User: The target is chloroplastic outer envelope pore protein 21A from Mesangiospermae: METSLRYATNSRSLKIHAKEKFPVNSKTRLQLHGELDTGAGVPSYFCAMIRYFFHEASTNLGVGLHYDKREKLRCLVRGKKKFPVITDEVVTFNIKGRCDFDQDLVQRNAKGAAEFDWNIWKFQKDQDLRLRIGYEMFEKVPYMQIRENNWTFNTNLKGKWNVRYDL

The starting nanobody, numbered sequentially, is: QVQLQESGGGLVQAGGSLRLSCAASGFTFNEFIMGWYRQAPGKEREFVAAIDYNGSTDYADSVKGRFTISRDNAKNTVYLQMNSLKPEDTAVYYCAALSDDDWDDIDYWGQGTQVTVSS

Predicted structure:
Amino acid sequence: METSLRYATNSRSLKIHAKEKFPVNSKTRLQLHGELDTGAGVPSYFCAMIRYFFHEASTNLGVGLHYDKREKLRCLVRGKKKFPVITDEVVTFNIKGRCDFDQDLVQRNAKGAAEFDWNIWKFQKDQDLRLRIGYEMFEKVPYMQIRENNWTFNTNLKGKWNVRYDL
Amino acid sequence: QVQLQESGGGLVQAGGSLRLSCAASGFTFNEFIMGWYRQAPGKEREFVAAIDYNGSTDYADSVKGRFTISRDNAKNTVYLQMNSLKPEDTAVYYCAALSDDDWDDIDYWGQGTQVTVSS
Repeated sequence: METSLRYATNSRSLKIHAKEKFPVNSKTRLQLHGELDTGAGVPSYFCAMIRYFFHEASTNLGVGLHYDKREKLRCLVRGKKKFPVITDEVVTFNIKGRCDFDQDLVQRNAKGAAEFDWNIWKFQKDQDLRLRIGYEMFEKVPYMQIRENNWTFNTNLKGKWNVRYDL
Repeated sequence: QVQLQESGGGLVQAGGSLRLSCAASGFTFNEFIMGWYRQAPGKEREFVAAIDYNGSTDYADSVKGRFTISRDNAKNTVYLQMNSLKPEDTAVYYCAALSDDDWDDIDYWGQGTQVTVSS
């Protein structure tokens, strides 16, 4: 079980996130994850997904169910394809998307993004630093992620940010 | 701190064998798909092999039957046994911990180890 602490500007409360992965075969996983809002003392949501991995194509697809007490049950579809960049650095270009559908299969939300991932530990010995710079196509907003060890910080140009610490 | 450290690379003649190791620390090793990738000069980094924590494996077609991936979850180490090596296997080999769950997750990569196969 993977657990993390999370804080975001939109909720302004500390959340405990937990996820569990169950490999079915070399290309298929069942994933369960949920989140507890420590401020309210109640679960925020629960999600179950089946993920398919095409390792040689660096592509994964997922379908799942997301339950939130306020927004009810949603069907969720997502995918990501990774393109290694030809450089001396470990740089990867990603295209990713996701869609949520309500119980009547009407699309309620969509996200699409293009991003670059860069490992930059060459700056210091034993430094584990990762940088992501991307653009979310539906909200039309640039974003950035910085990850060092167990810490992850996300921000965008609309002033929203979140912090994650993996336990 | 999160680290992936490859070792075992070197120079070998065609038809020879090498065993690569990747020691991992700073994350929950046995919940990740571990993989090996390689990059020849001027080419894209390409998939070689992957192994899930339950031992399920996948291989690129170009290495099936010659390469074997394995993991030791007690030692947080993944291995790549490379047999019947060919000059086209010459590349920098990277260990990866593949992140696959969250929209915001990012893969972890090692610094790479050089494998050179001479004719």

Expert: All structures and binding changes here are computed, and none is confirmed by measurement.

User: How does E31V/D52W bind compared with the starting parent?

Expert: It is predicted to bind far more weakly. In the parent, E31 hydrogen-bonds to the backbone of target M1 and E2, and D52 forms a salt bridge with target R29. The variant has no reliable pose, so lost polar contacts and tryptophan crowding are only possible causes.

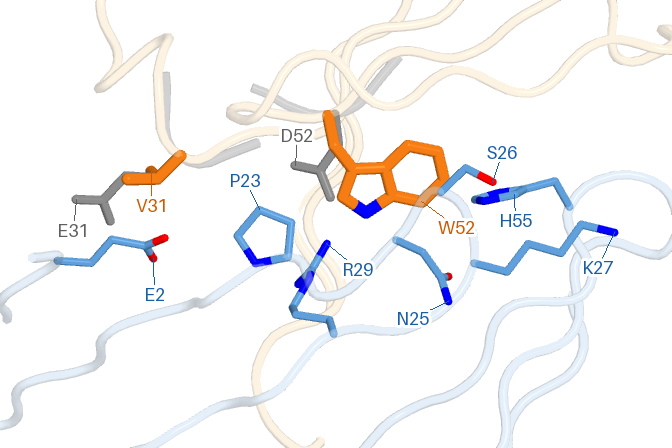
E31V/D52W near target E2, P23 and R29, with old side chains gray, new ones orange and target residues blue. In every panel, a dashed line is a polar contact in that particular model; a bond that most other predictions lack is treated as absent in the text.

User: Is Y53G/D102L likely to gain or lose affinity?

Expert: A large loss is predicted, with no dependable pose. Glycine removes the ring resting on target P23, and leucine cannot keep D102's salt bridges to target R6, K19 and R164. Either could be responsible.

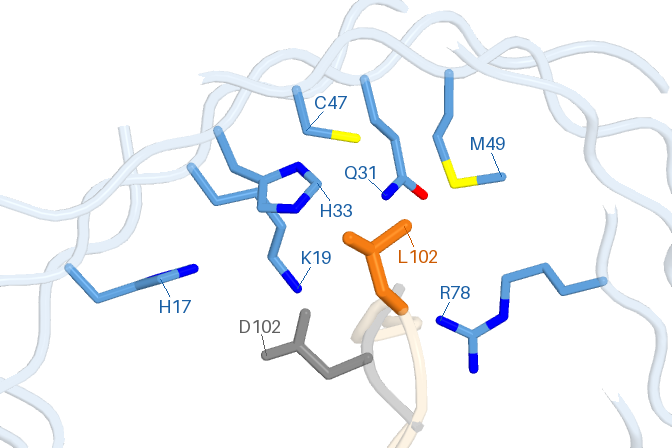
D102L near target K19, H33 and R78.

User: Does binding go down after E31W/D101T?

Expert: Yes, predicted binding drops sharply. The parent's D101 pairs with target K19 and K21, which neutral threonine should suit less well, while tryptophan adds bulk beside the target's N-terminus. No trustworthy pose supports a firmer explanation.

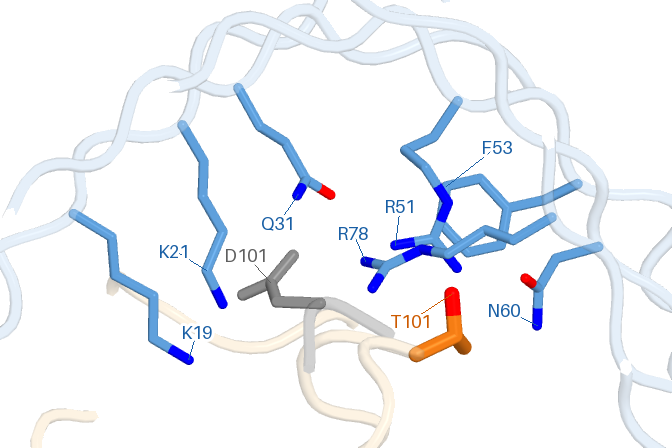
D101T laid onto the parent's pose near target K19, K21 and Q31.

User: Does E31D/D52A give the target a stronger partner?

Expert: Yes, it is predicted to be stronger and becomes the parent. D31 lies against target K21, giving up E31's hydrogen bonds. A52 trades the salt bridge with target R29 for contact with N25, and binder N54 gains a hydrogen bond to target V24's backbone. Smaller side chains may let these loops settle better.

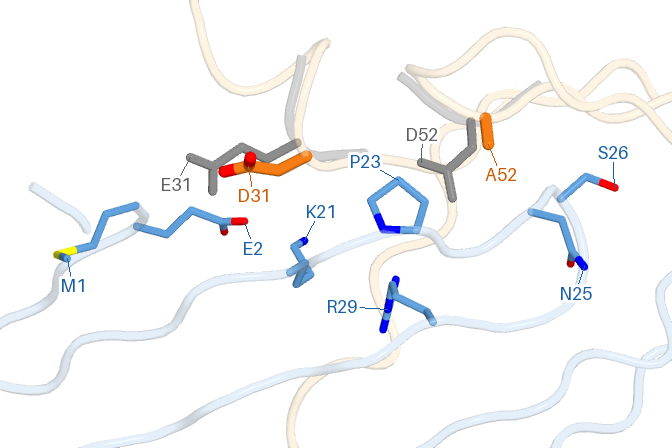
E31D/D52A near target K21, N25 and R29.

User: Does A50Q/W103Y hurt binding?

Expert: Yes, it badly hurts predicted binding, and the pose is unresolved. The parent's A50 sits against target H55, while W103 in CDR3 spreads across target K96, G97, R98 and K111. Glutamine may be too large for the first site, or tyrosine too small for the second.

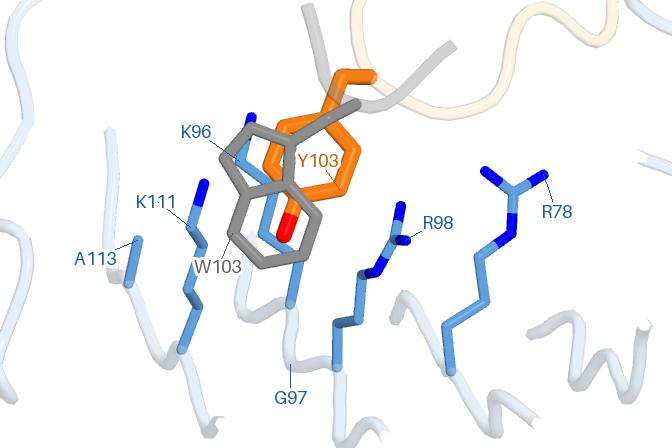
W103Y near target K96, G97, R98 and K111.

User: Does S99G/Y108F still hold on as well?

Expert: Yes, even better in the prediction, so it becomes the parent. S99 only grazes target R29, and G99 makes no lasting contact. F108 loses the hydrogen bond to target R147 but lies against both R130 and R147. Either glycine's flexibility or the ring's packing could help.

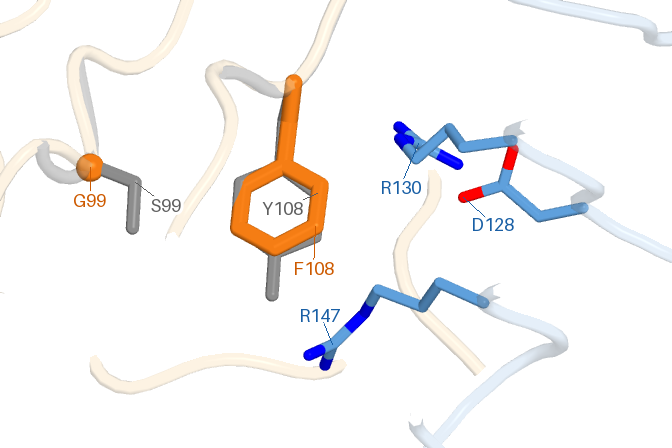
S99G/Y108F with target D128, R130 and R147.

User: How does W103D/F108Y bind compared with that parent?

Expert: It is predicted to bind more weakly. The pose shifts, and D103 leaves the tryptophan's patch for salt bridges with target R6, K19 and R164, while Y108 has no steady contact. The new charge pairs apparently fail to make up for lost packing.

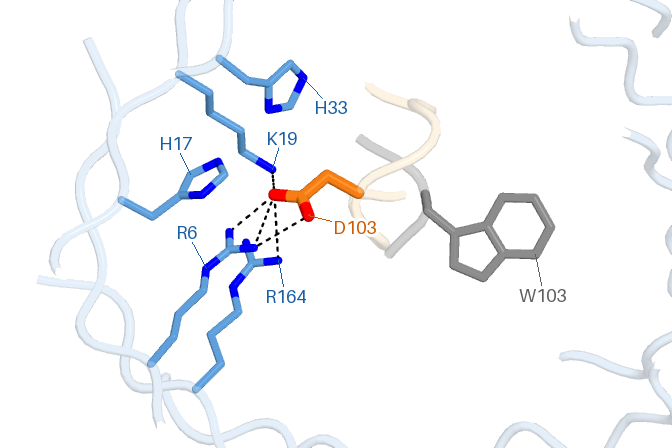
W103D near target R6, K19 and R164, with the parent laid onto the variant's pose.

User: Is D31E/T57A/F108Y likely to gain or lose affinity?

Expert: Likely neither; predicted affinity holds, and the parent stays. E31 and Y108 recover hydrogen bonds to target M1 and R147 respectively, while A57 loses a backbone hydrogen bond to target S26. These changes may cancel or each matter little.

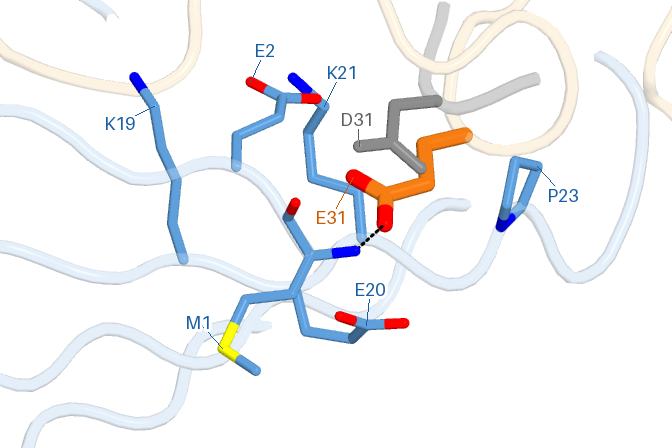
D31E near target M1, E2 and K21.

User: Does binding go down after N30K/D31E/T57A?

Expert: No, predicted binding goes up, and this becomes the parent. K30 merely brushes target P23, and A57 again loses its bond to target S26. However, E31 hydrogen-bonds to the backbone of target M1 and K21, and binder T28 gains hydrogen bonds to target E2, suggesting a better-seated CDR1. This variant differs from the previous one at both 30 and 108, so lysine alone cannot take the credit.

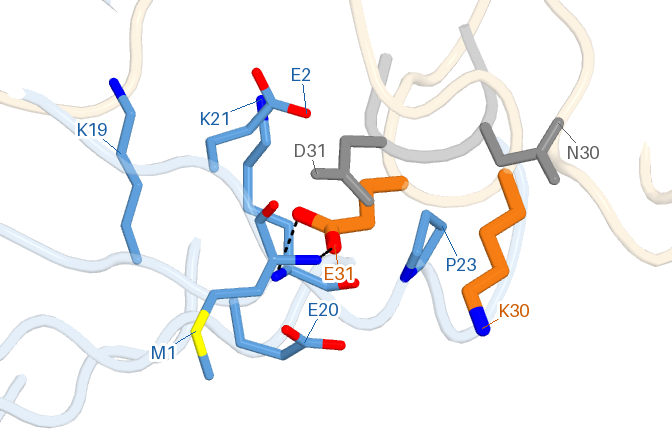
N30K/D31E near target M1, E20, K21 and P23.

User: Does T28F/N54F give the target a stronger partner?

Expert: No, a much weaker one is predicted. F28 touches target E2 without threonine's hydrogen bonds, and F54 loses the bond to target V24's backbone. Binder E31 also loses its bond to target K21. These sites seem to suit small polar side chains better than rings.

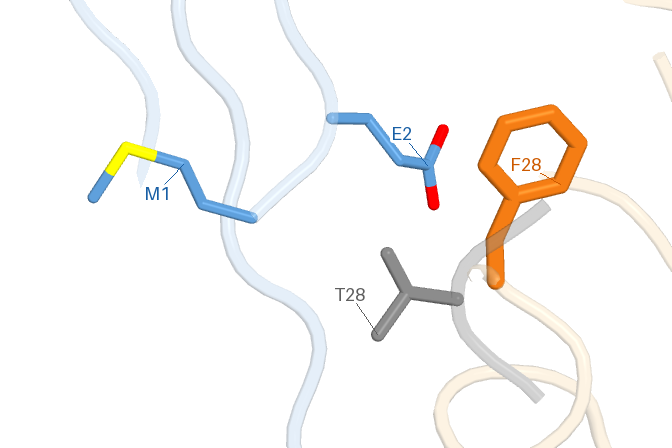
T28F beside target M1 and E2.

User: Does I33T/D102I hurt binding?

Expert: Yes, predicted binding suffers greatly, and no convincing pose emerges. I33 rests on target P23 and S26, where threonine would offer less nonpolar surface. In this parent D102 only skims target H33 and R78, so its contacts explain little.

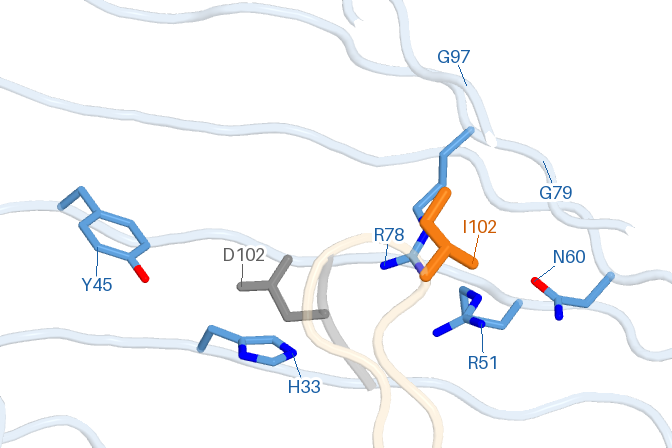
D102I laid onto the parent's pose near target H33 and R78.

User: Does E31D/D101W still hold on as well?

Expert: No, its predicted hold is far weaker. W101 still contacts target K19 and K21 but loses the salt bridges to them and R29. D31 and nearby binder T28 also lose hydrogen bonds. Since an earlier parent carries D31, the missing charge at 101 is the likelier cause.

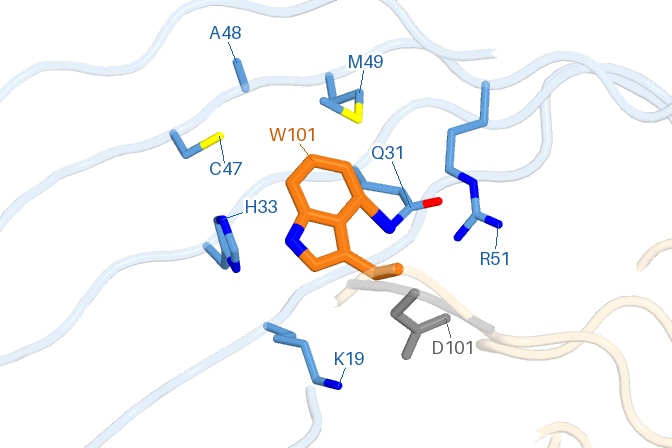
D101W near target K19, Q31 and H33.

User: How does E31T/W103D bind compared with the parent?

Expert: It is predicted to bind far more weakly. T31 hydrogen-bonds to target E2, but binder T28 stops doing so. D103 again exchanges broad packing for salt bridges, here to target R6 and R164, which suggests that charge is a poor substitute for the large ring.

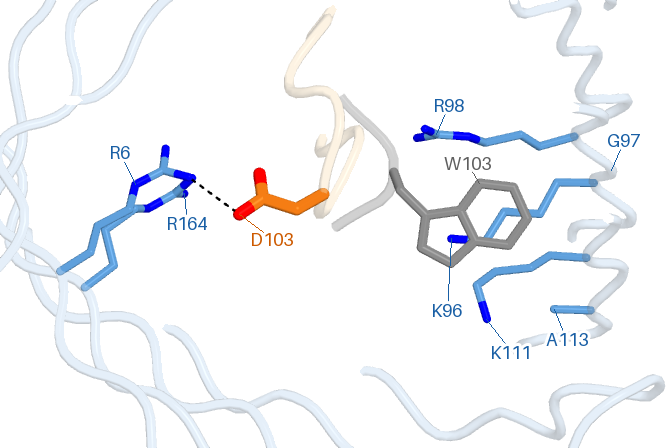
W103D with target R6, K96, R98 and R164.

User: Is Y59F/I106M likely to gain or lose affinity?

Expert: Predicted affinity holds, so the parent stays. Either ring at 59 scarcely reaches target E56. M106 keeps contact with target R130 and extends to D117 and R132, but the extra packing brings no evident benefit.

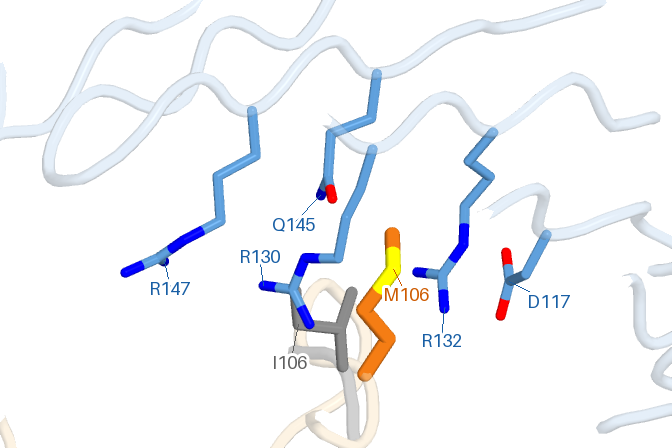
I106M near target D117, R130 and R132.

User: Does binding go down after D105R/D107N?

Expert: Yes, predicted binding falls steeply. The parent's D105 pairs with target K19 and R164, and its D107 with target K82. Removing both acids and adding arginine plausibly turns attraction into repulsion, though there is no reliable pose to show it.

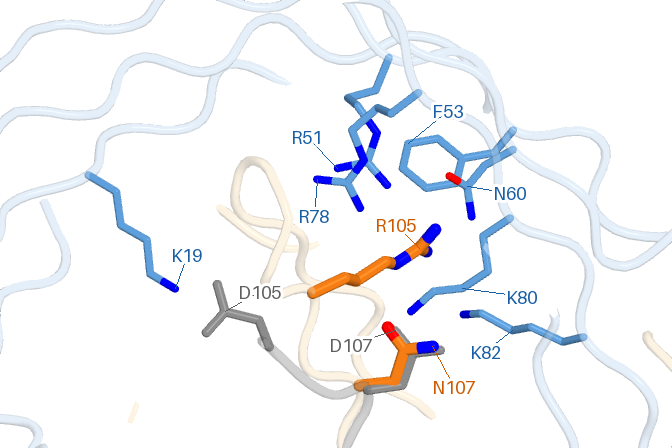
D105R/D107N laid onto the parent's pose near target K19, K80 and K82.

User: Does S56D/L98I give the target a stronger partner?

Expert: No, an equivalent one is predicted, and the parent stays. D56 keeps serine's contacts and adds a hydrogen bond to target S26. I98, like leucine, rests on target F53 and bonds to R29 through its own backbone, as expected of a conservative swap.

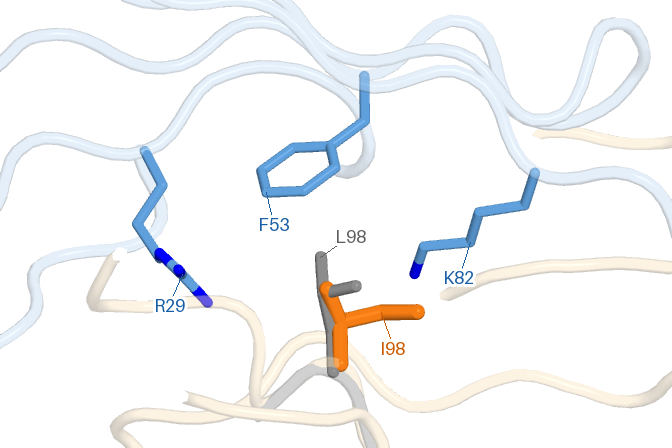
L98I near target R29, F53 and K82.

User: Does S56M/I106T hurt binding?

Expert: No, predicted binding is essentially unchanged, and neither mutation is kept. M56 loses the hydrogen bond to target S26 but still touches N25, and T106 still meets target R130. Both binder positions appear tolerant.

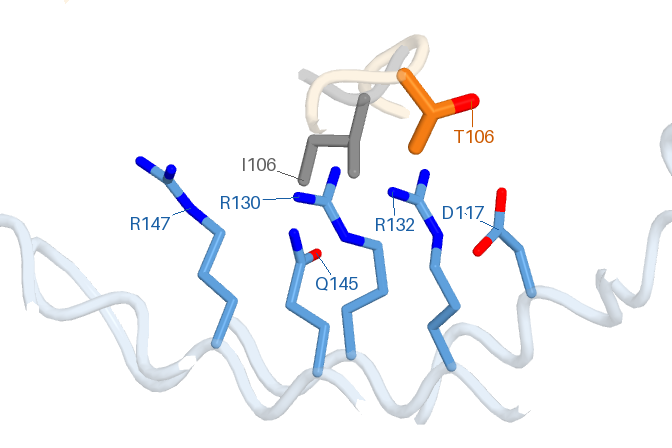
I106T near target D117, R130 and R132.

User: Does I33T/W103D/I106R still hold on as well?

Expert: No, its predicted hold is much poorer. The pose moves, T33 loses its packing against target P23, and D103 makes only a backbone hydrogen bond to target R164. R106 swaps contact with target R130 for a salt bridge to D128. Lost packing may again outweigh new charge pairing, though no mutation is isolated.

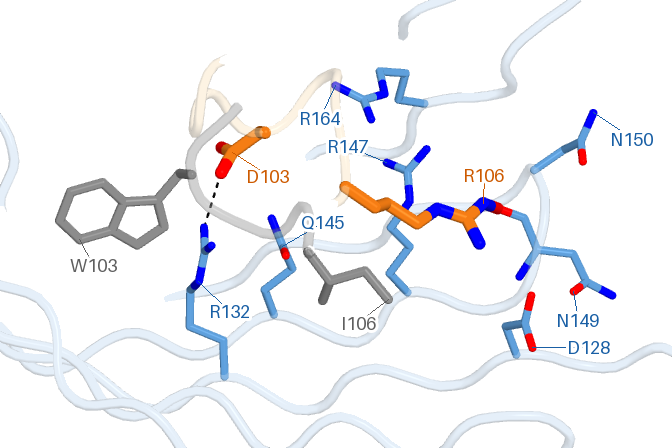
W103D/I106R near target D128 and R164, with the parent laid onto the variant's pose.

User: Which design ranks best overall?

Expert: The one carrying N30K/D52A/T57A/S99G/Y108F, with glutamate back at 31. It has a confidently modelled interface and is predicted to bind far better than the start: QVQLQESGGGLVQAGGSLRLSCAASGFTFKEFIMGWYRQAPGKEREFVAAIAYNGSADYADSVKGRFTISRDNAKNTVYLQMNSLKPEDTAVYYCAALGDDDWDDIDFWGQGTQVTVSS

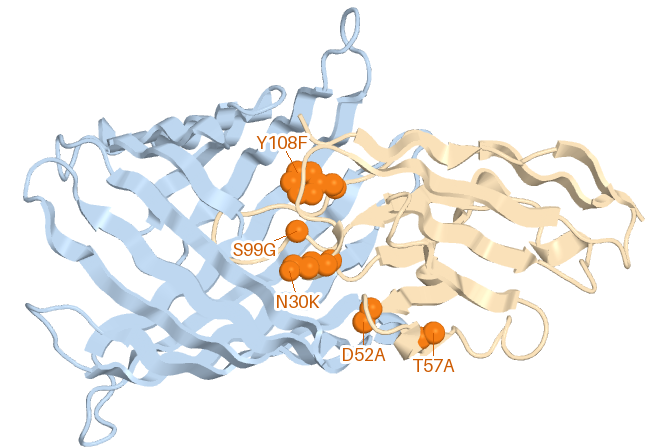
The whole final complex, with the target pale blue, the binder pale orange and side chains that differ from the start as orange spheres.

User: What does this target want from a binder?

Expert: The predictions favor an acidic CDR3 facing the target's lysines and arginines: binder D101 against target K19, K21 and R29, binder D105 against target K19 and R164, and binder D107 against target K82. They also favor tryptophan at 103, covering target K96 to R98 and K111. The best design combines these with glycine at 99 and phenylalanine at 108.

In CDR1 and CDR2, they favor hydrogen-bonding side chains at 28, 31 and 54, isoleucine at 33, and small residues at 50 and 52. Binder positions 56, 59, 98 and 106 accept some substitutions without predicted gain.

They disfavor replacing W103, removing CDR3's acids, including D102, and putting bulky rings at the polar contacts. Because every trial combines mutations, each single-position preference remains an inference.